Side-chain replacements in a nanobody against an HPr domain-containing protein

The target, an HPr domain-containing protein from Eubacteriales (possibly one domain of it): MSEMMIKFQNPEEVLDFVNKVAKYPFNMDMKRGRFVVDAKSILGIMNLGFNNPIELKIYDEDCEELKQEISKYAAA

The starting binder, a nanobody (VHH) of 116 residues: EVQLVESGGGLVQPGRSLTLSCAASGFTLAGSGKGWYRQAPGKQRELVAAIVGGYIVYADSVKGRFTISRDNAKNSIYLQMNSLRPEDTALYYCAAHEIGEYGPYWGQGTQVTVSS

The site combined helical residues of the target, including P11, I42, L43, G44, M46 and N47, with strand residues D29 and F35 to D38 and loop residues S41 and F50. In the starting complex, the binder's framework residues Y37 and L47 lay against target L43 and I42, respectively. Of its three binding loops, CDR1 made a backbone hydrogen bond to target N47, CDR2 covered P11, M46, N47 and F50, and CDR3 reached from the helical surface across to the strands.

All structures and outcomes here were computed predictions, untested by experiment. Residues are numbered sequentially along each chain, without an antibody numbering scheme. Each variant was made from the best design up to that point, called the parent, and compared with it.

1. Y55W was predicted to be about neutral for binding and was not kept. The CDR2 tyrosine rested on target P11 and F50, and tryptophan preserved those contacts while extending to N10. Either ring suited a surface of proline and phenylalanine, and the extra reach alone brought no evident benefit.

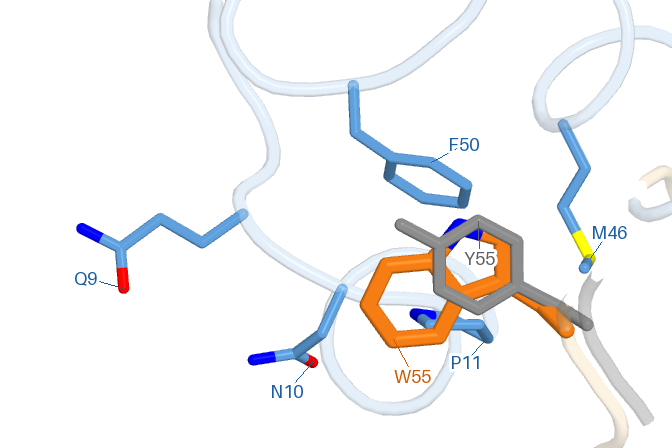
Y55W beside target Q9, N10, P11, M46 and F50, with the old side chain in gray, the new one in orange and target residues in blue. The close-ups each come from a single predicted structure, whose polar contacts are dashed; a bond that most other predictions lack is treated as absent in the text.

2. Modelling G33L suggested far poorer binding, and the parent stood. In CDR1, G33 had hydrogen-bonded through its backbone to target N47. The leucine variant could not be placed reliably on the target, so its contacts were unknown. A side chain this large may have lacked room where the binder's backbone ran close to the helix.

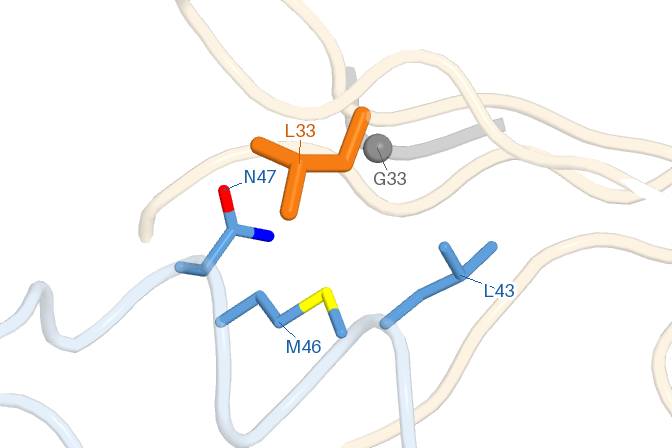
G33L with target L43, M46 and N47.

3. With Y102N in the binder, the complex was expected to be less stable. The CDR3 tyrosine had lain across target D29, V36, V37 and D38, with a hydrogen bond to D29 and a backbone-to-backbone bond to D38. Asparagine kept these bonds but packed only against D38. Hydrogen bonding apparently could not make up for the ring's coverage of the strands, and tyrosine was retained.

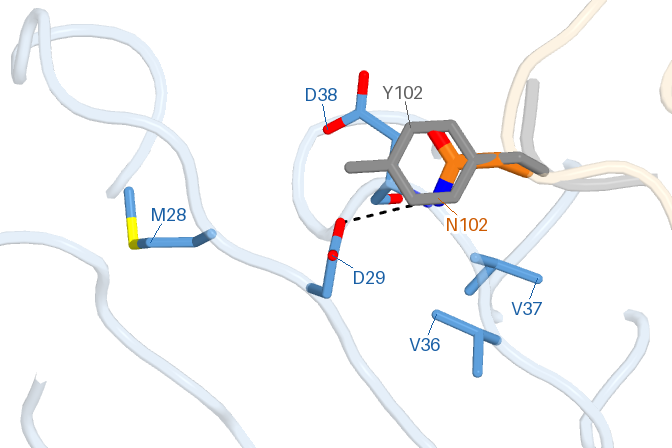
Y102N with target M28, D29, V36, V37 and D38.

4. According to the model, I99V probably did not alter affinity. Isoleucine at this CDR3 position touched target N47, and the shorter valine touched F35 as well. The two branched, nonpolar residues seemed interchangeable here, and the parent was unchanged.

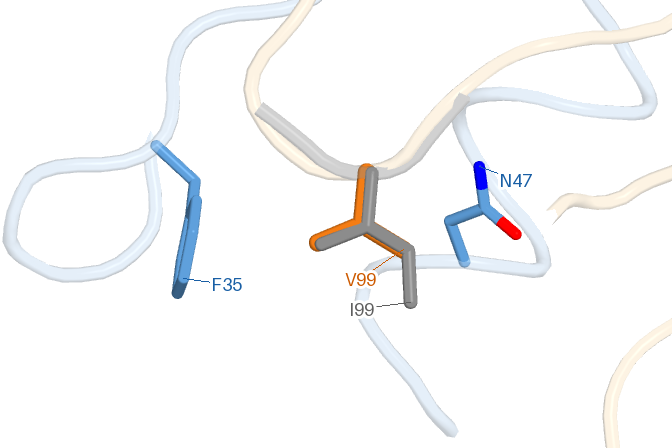
I99V with target F35 and N47.

5. The binder bearing G35P/A96F was predicted to engage the target far less tightly than the parent, and was set aside. G35 in CDR1 and A96 in CDR3 had each only grazed target L43, and the variant gave no dependable bound arrangement. Proline restricts the backbone and phenylalanine adds much bulk, so either could have distorted the binding face, but their effects were not separated here.

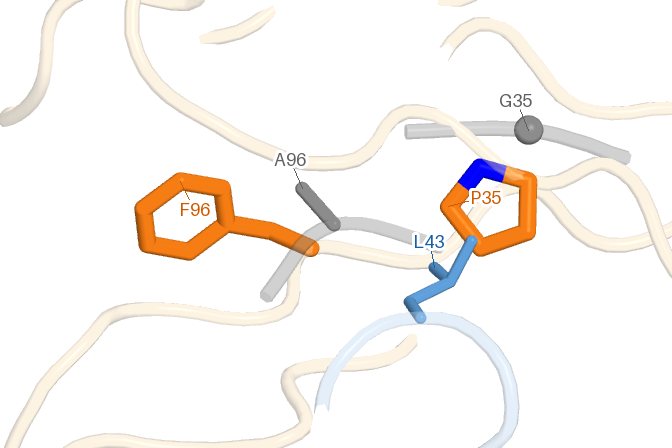
G35P/A96F near target L43, with the variant laid onto the parent's pose.

6. When H97T was applied, modelled binding weakened greatly, so histidine stayed. This CDR3 residue had packed against target V37, L43 and G44 and hydrogen-bonded to S41, to the backbone of G44 and, through its own backbone, to N47. Threonine kept only the L43 contact. Binder V52 gained a contact with L43, but binder G33 lost its bond to N47. The short side chain was probably unable to supply the imidazole ring's combination of reach, flat surface and polar atoms.

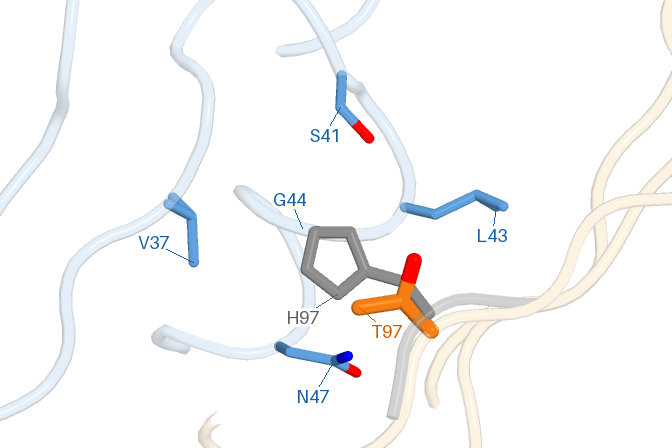
H97T with target V37, S41, L43, G44 and N47.

7. S32D/Y102F was a predicted loss for binding and was dropped. Position 32 in CDR1 remained at the margin of target N47. Phenylalanine at 102 preserved the strand packing and the backbone bond to target D38 but had no hydroxyl to offer D29. Binder V52 also lost contact with N47. The missing hydrogen bond was a plausible cause, although this pair could not exclude an effect of the new charge at 32.

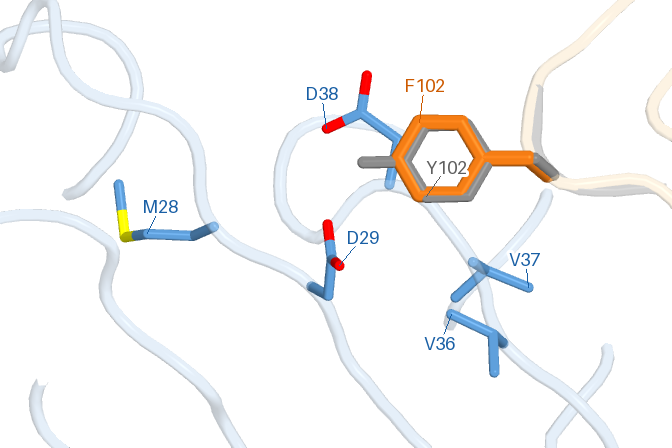
The Y102F replacement of the pair, with target M28, D29, V36, V37 and D38.

8. The computation for Y55L suggested essentially unchanged binding, and the parent remained. Leucine met target P11 and F50 as tyrosine had. This patch therefore seemed to call for a sizeable hydrophobic partner, with no strict need for an aromatic ring or a hydroxyl.

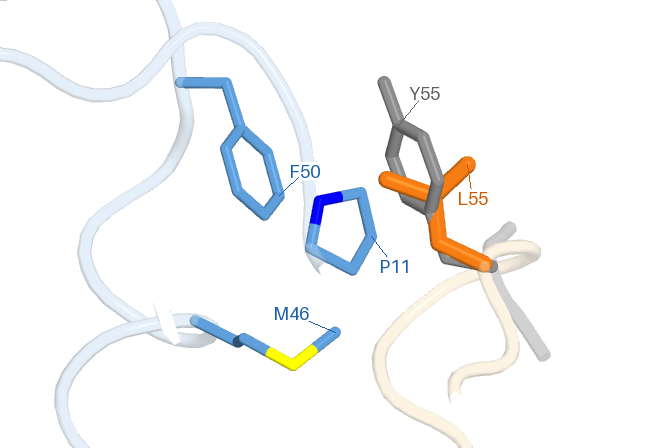
Y55L with target P11, M46 and F50.

9. Once the binder acquired G35L, the complex was expected to be much less stable, and glycine was kept. Its light contact with target L43 might have suggested a gap to fill, yet the leucine variant found no reliable position on the target. Together with the proline-containing fifth variant, this hinted that glycine served the local shape of the binder in a way its target contacts did not reveal.

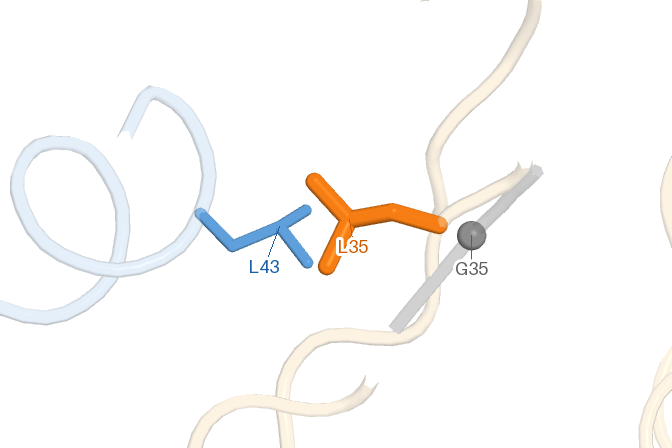
G35L near target L43, with the variant superimposed on the parent's pose.

10. In the model, S32N/Y55W probably raised affinity, and this variant became the parent. N32 only brushed target N47, as serine had, while W55 again added target N10 to P11 and F50. Binder V57 gained contact with target E12, and binder V52 lost contact with N47. Because Y55W alone had been neutral, the gain appeared to require S32N, either by itself or together with tryptophan. The contacts of N32 did not explain why.

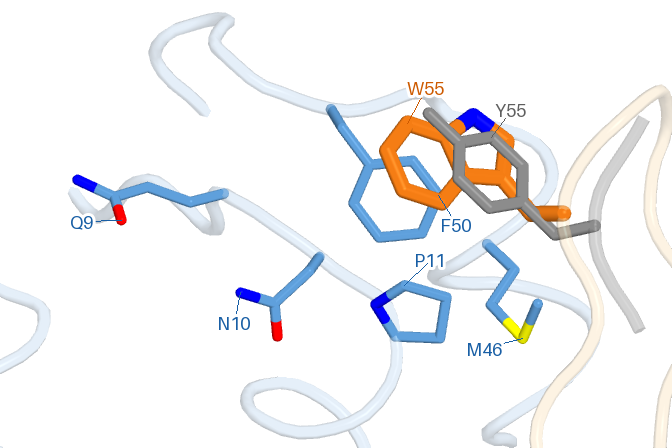
The Y55W replacement of the pair, with target Q9, N10, P11, M46 and F50.

11. Carrying H97T, the binder was predicted to hold the target far less tightly than the new parent did. This time threonine kept the backbone bond to target N47 as well as the L43 contact. It still gave up the packing on V37 and G44 and the bonds to S41 and G44, and binder L47 lost contact with target L15. A large loss even with the backbone bond intact pointed to the histidine side chain itself, which was retained.

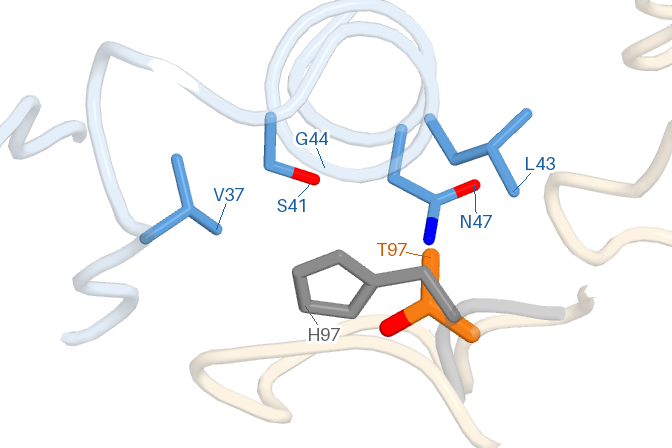
H97T in the S32N/Y55W background, with target V37, S41, L43, G44 and N47.

12. With A96F applied alone, the association was expected to weaken, and alanine stayed. Both residues merely skimmed target L43, so the contacts offered no explanation; the ring may have crowded the binder's own structure. The loss was milder than that of G35P/A96F, suggesting that proline had contributed there, although the parents differed.

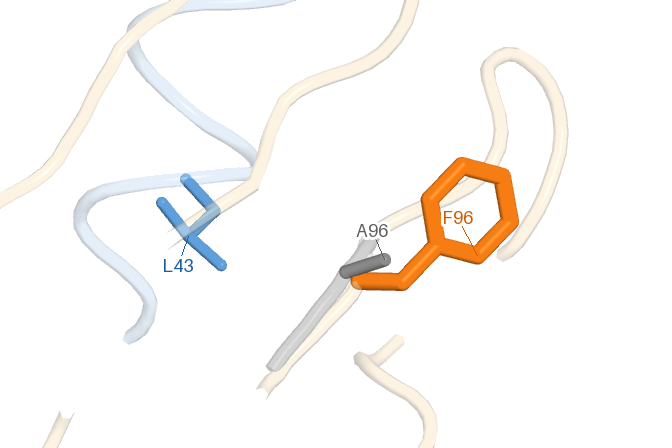
A96F with target L43.

13. E101G was computed to be a loss for binding and was not adopted. The CDR3 glutamate had lightly touched target V36 and V37, whereas glycine made no consistent contact. Nearby, binder H97 gained a hydrogen bond to target N47 but lost its V37 packing and its bonds to S41 and the G44 backbone. Glycine may have loosened the loop, a way in which a residue with little direct contact can still matter.

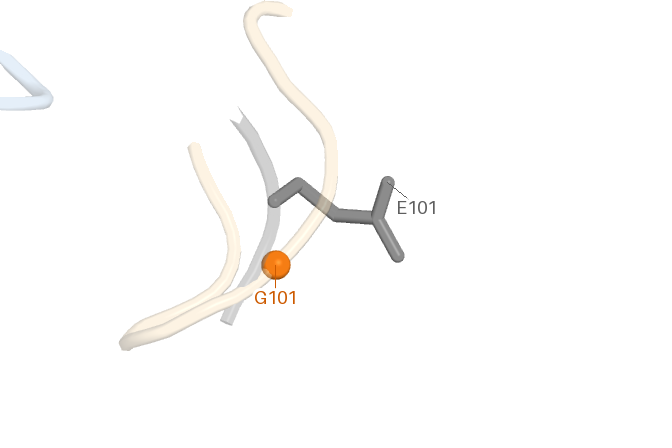
E101G, with no target residue near enough to be drawn.

14. Modelling Y102F alone indicated poorer binding, and tyrosine was again retained. The phenyl ring still covered target D29, V36, V37 and D38, and the backbone bond to D38 persisted. Only the hydrogen bond to D29 disappeared. This isolated the hydroxyl, a good donor to a carboxylate, as a likely contributor, and complemented Y102N, which had kept the bond without the ring.

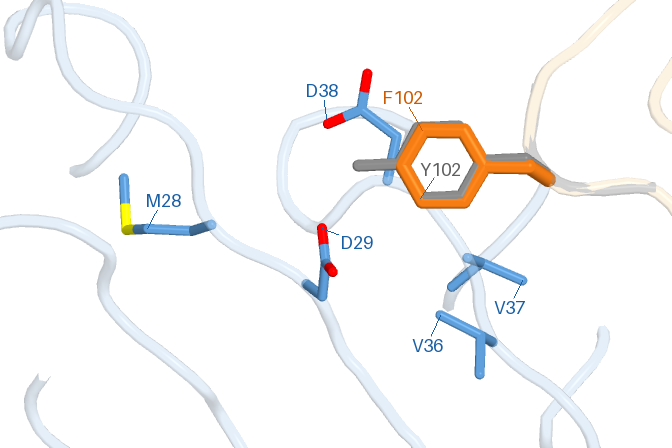
Y102F with target M28, D29, V36, V37 and D38.

15. With Y58P/A96P, the complex was predicted to be far less stable, and the parent stood. Y58 in CDR2 lost its slight contact with target L15, as did position 96 with L43. The disturbance spread: binder Y37, L47 and W55 parted from target L43, L15 and N10, respectively. Proline lacks a backbone amide hydrogen and fits poorly in strands, so one or both replacements may have deformed the scaffold beneath these contacts.

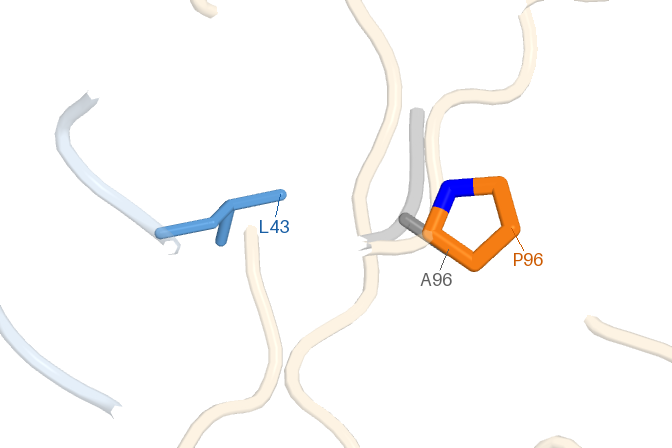
The A96P replacement of the pair, with target L43.

16. By the model's account, G33V probably lowered affinity, and it was not kept. Valine packed against target L43, M46 and N47, but the backbone bond from position 33 to N47 was gone. Binder V52 took over from W55 on target F50, binder V57 left E12, and binder H97 exchanged V37 for packing and a hydrogen bond at N47. The branched side chain seemed to gain its contacts at the cost of the surrounding fit.

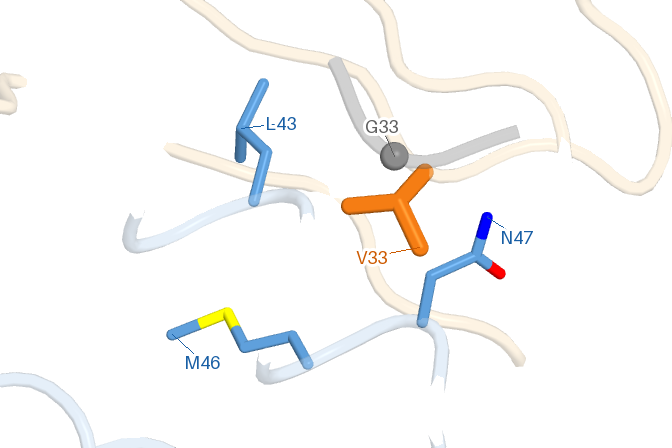
G33V with target L43, M46 and N47.

17. The binder bearing G33A was predicted to engage the target more tightly than the parent, and replaced it. Alanine added packing against target L43 while preserving the backbone bond to N47. Binder A50 gained contact with target M46, although binder H97 lost its bond to S41. Read alongside valine and leucine, this suggested a space that accommodated a methyl group and little more.

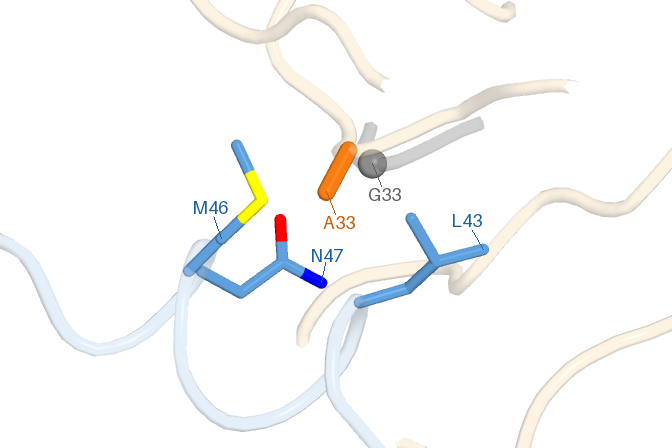
G33A with target L43, M46 and N47.

18. When Y102R was introduced, binding was expected to weaken, and the replacement was rejected. Arginine formed a salt bridge with target D29 and kept the backbone bond to D38 and the packing on V37 and D38, but it no longer packed against D29 or V36. A complementary charge on a flexible chain was apparently worth less here than a flat ring tipped with a hydroxyl.

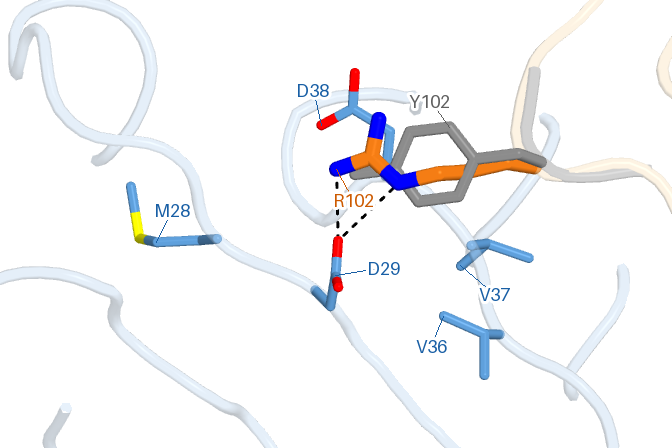
Y102R with target M28, D29, V36, V37 and D38.

19. P104D was a predicted gain for binding and was carried forward. The CDR3 proline had scarcely reached target S41, whereas aspartate hydrogen-bonded to it. Binder H97 gained packing and a hydrogen bond at target N47 while giving up V37 and its bond to the G44 backbone. A carboxylate is a good acceptor for serine, and it may have helped by supplying the partner S41 had lost in the seventeenth variant. Removal of proline's backbone constraint could also have contributed.

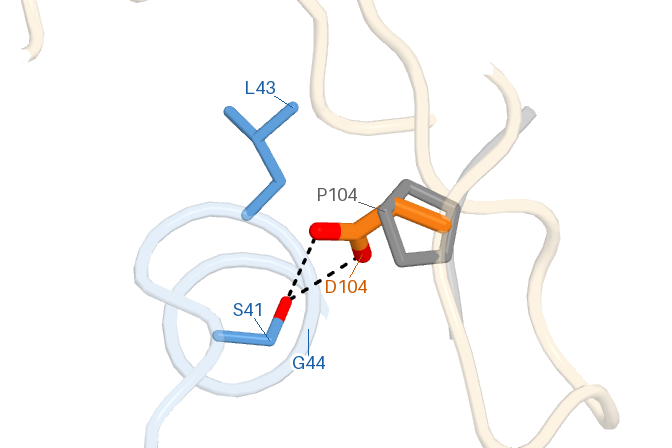
P104D with target S41, L43 and G44.

The best design overall carried S32N/G33A/Y55W/P104D. It was predicted to bind far better than the starting nanobody, and its interface was modelled with confidence.

The final sequence: EVQLVESGGGLVQPGRSLTLSCAASGFTLAGNAKGWYRQAPGKQRELVAAIVGGWIVYADSVKGRFTISRDNAKNSIYLQMNSLRPEDTALYYCAAHEIGEYGDYWGQGTQVTVSS

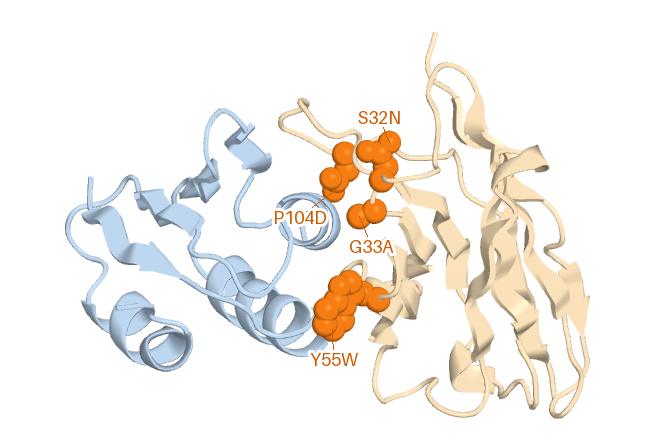
The whole final complex, with the target in pale blue, the binder in pale orange and the side chains that differ from the start as orange spheres.

Taken together, the predictions favored a binder that held the target's helical surface and neighboring strands through CDR3. Histidine at binder position 97 sat against target L43, G44 and N47. Its hydrogen-bond partners shifted as the design improved, so its overall fit seemed more important than any single bond. At 102 they favored tyrosine, with a ring to cover target V36 to D38 and a hydroxyl for D29, and at 104 an aspartate to bond with target S41.

Around these residues, the predictions favored nonpolar packing of the proper size. Alanine at binder position 33 reached target L43 without sacrificing the backbone bond to N47. Binder Y37, L47, A50 and V52, which were never varied, together covered target L15, I42, L43 and M46. Position 55 accepted tyrosine, leucine or tryptophan against target P11 and F50, with a gain seen only when tryptophan came with binder N32, and position 99 accepted isoleucine or valine.

The predictions disfavored side chains larger than alanine at binder position 33, added bulk at 35 or 96, threonine at 97, glycine at 101, and the variants that placed proline at 35 or at 58 and 96. Several of those positions hardly met the target, so sparse contact was no assurance that a residue could be freely replaced.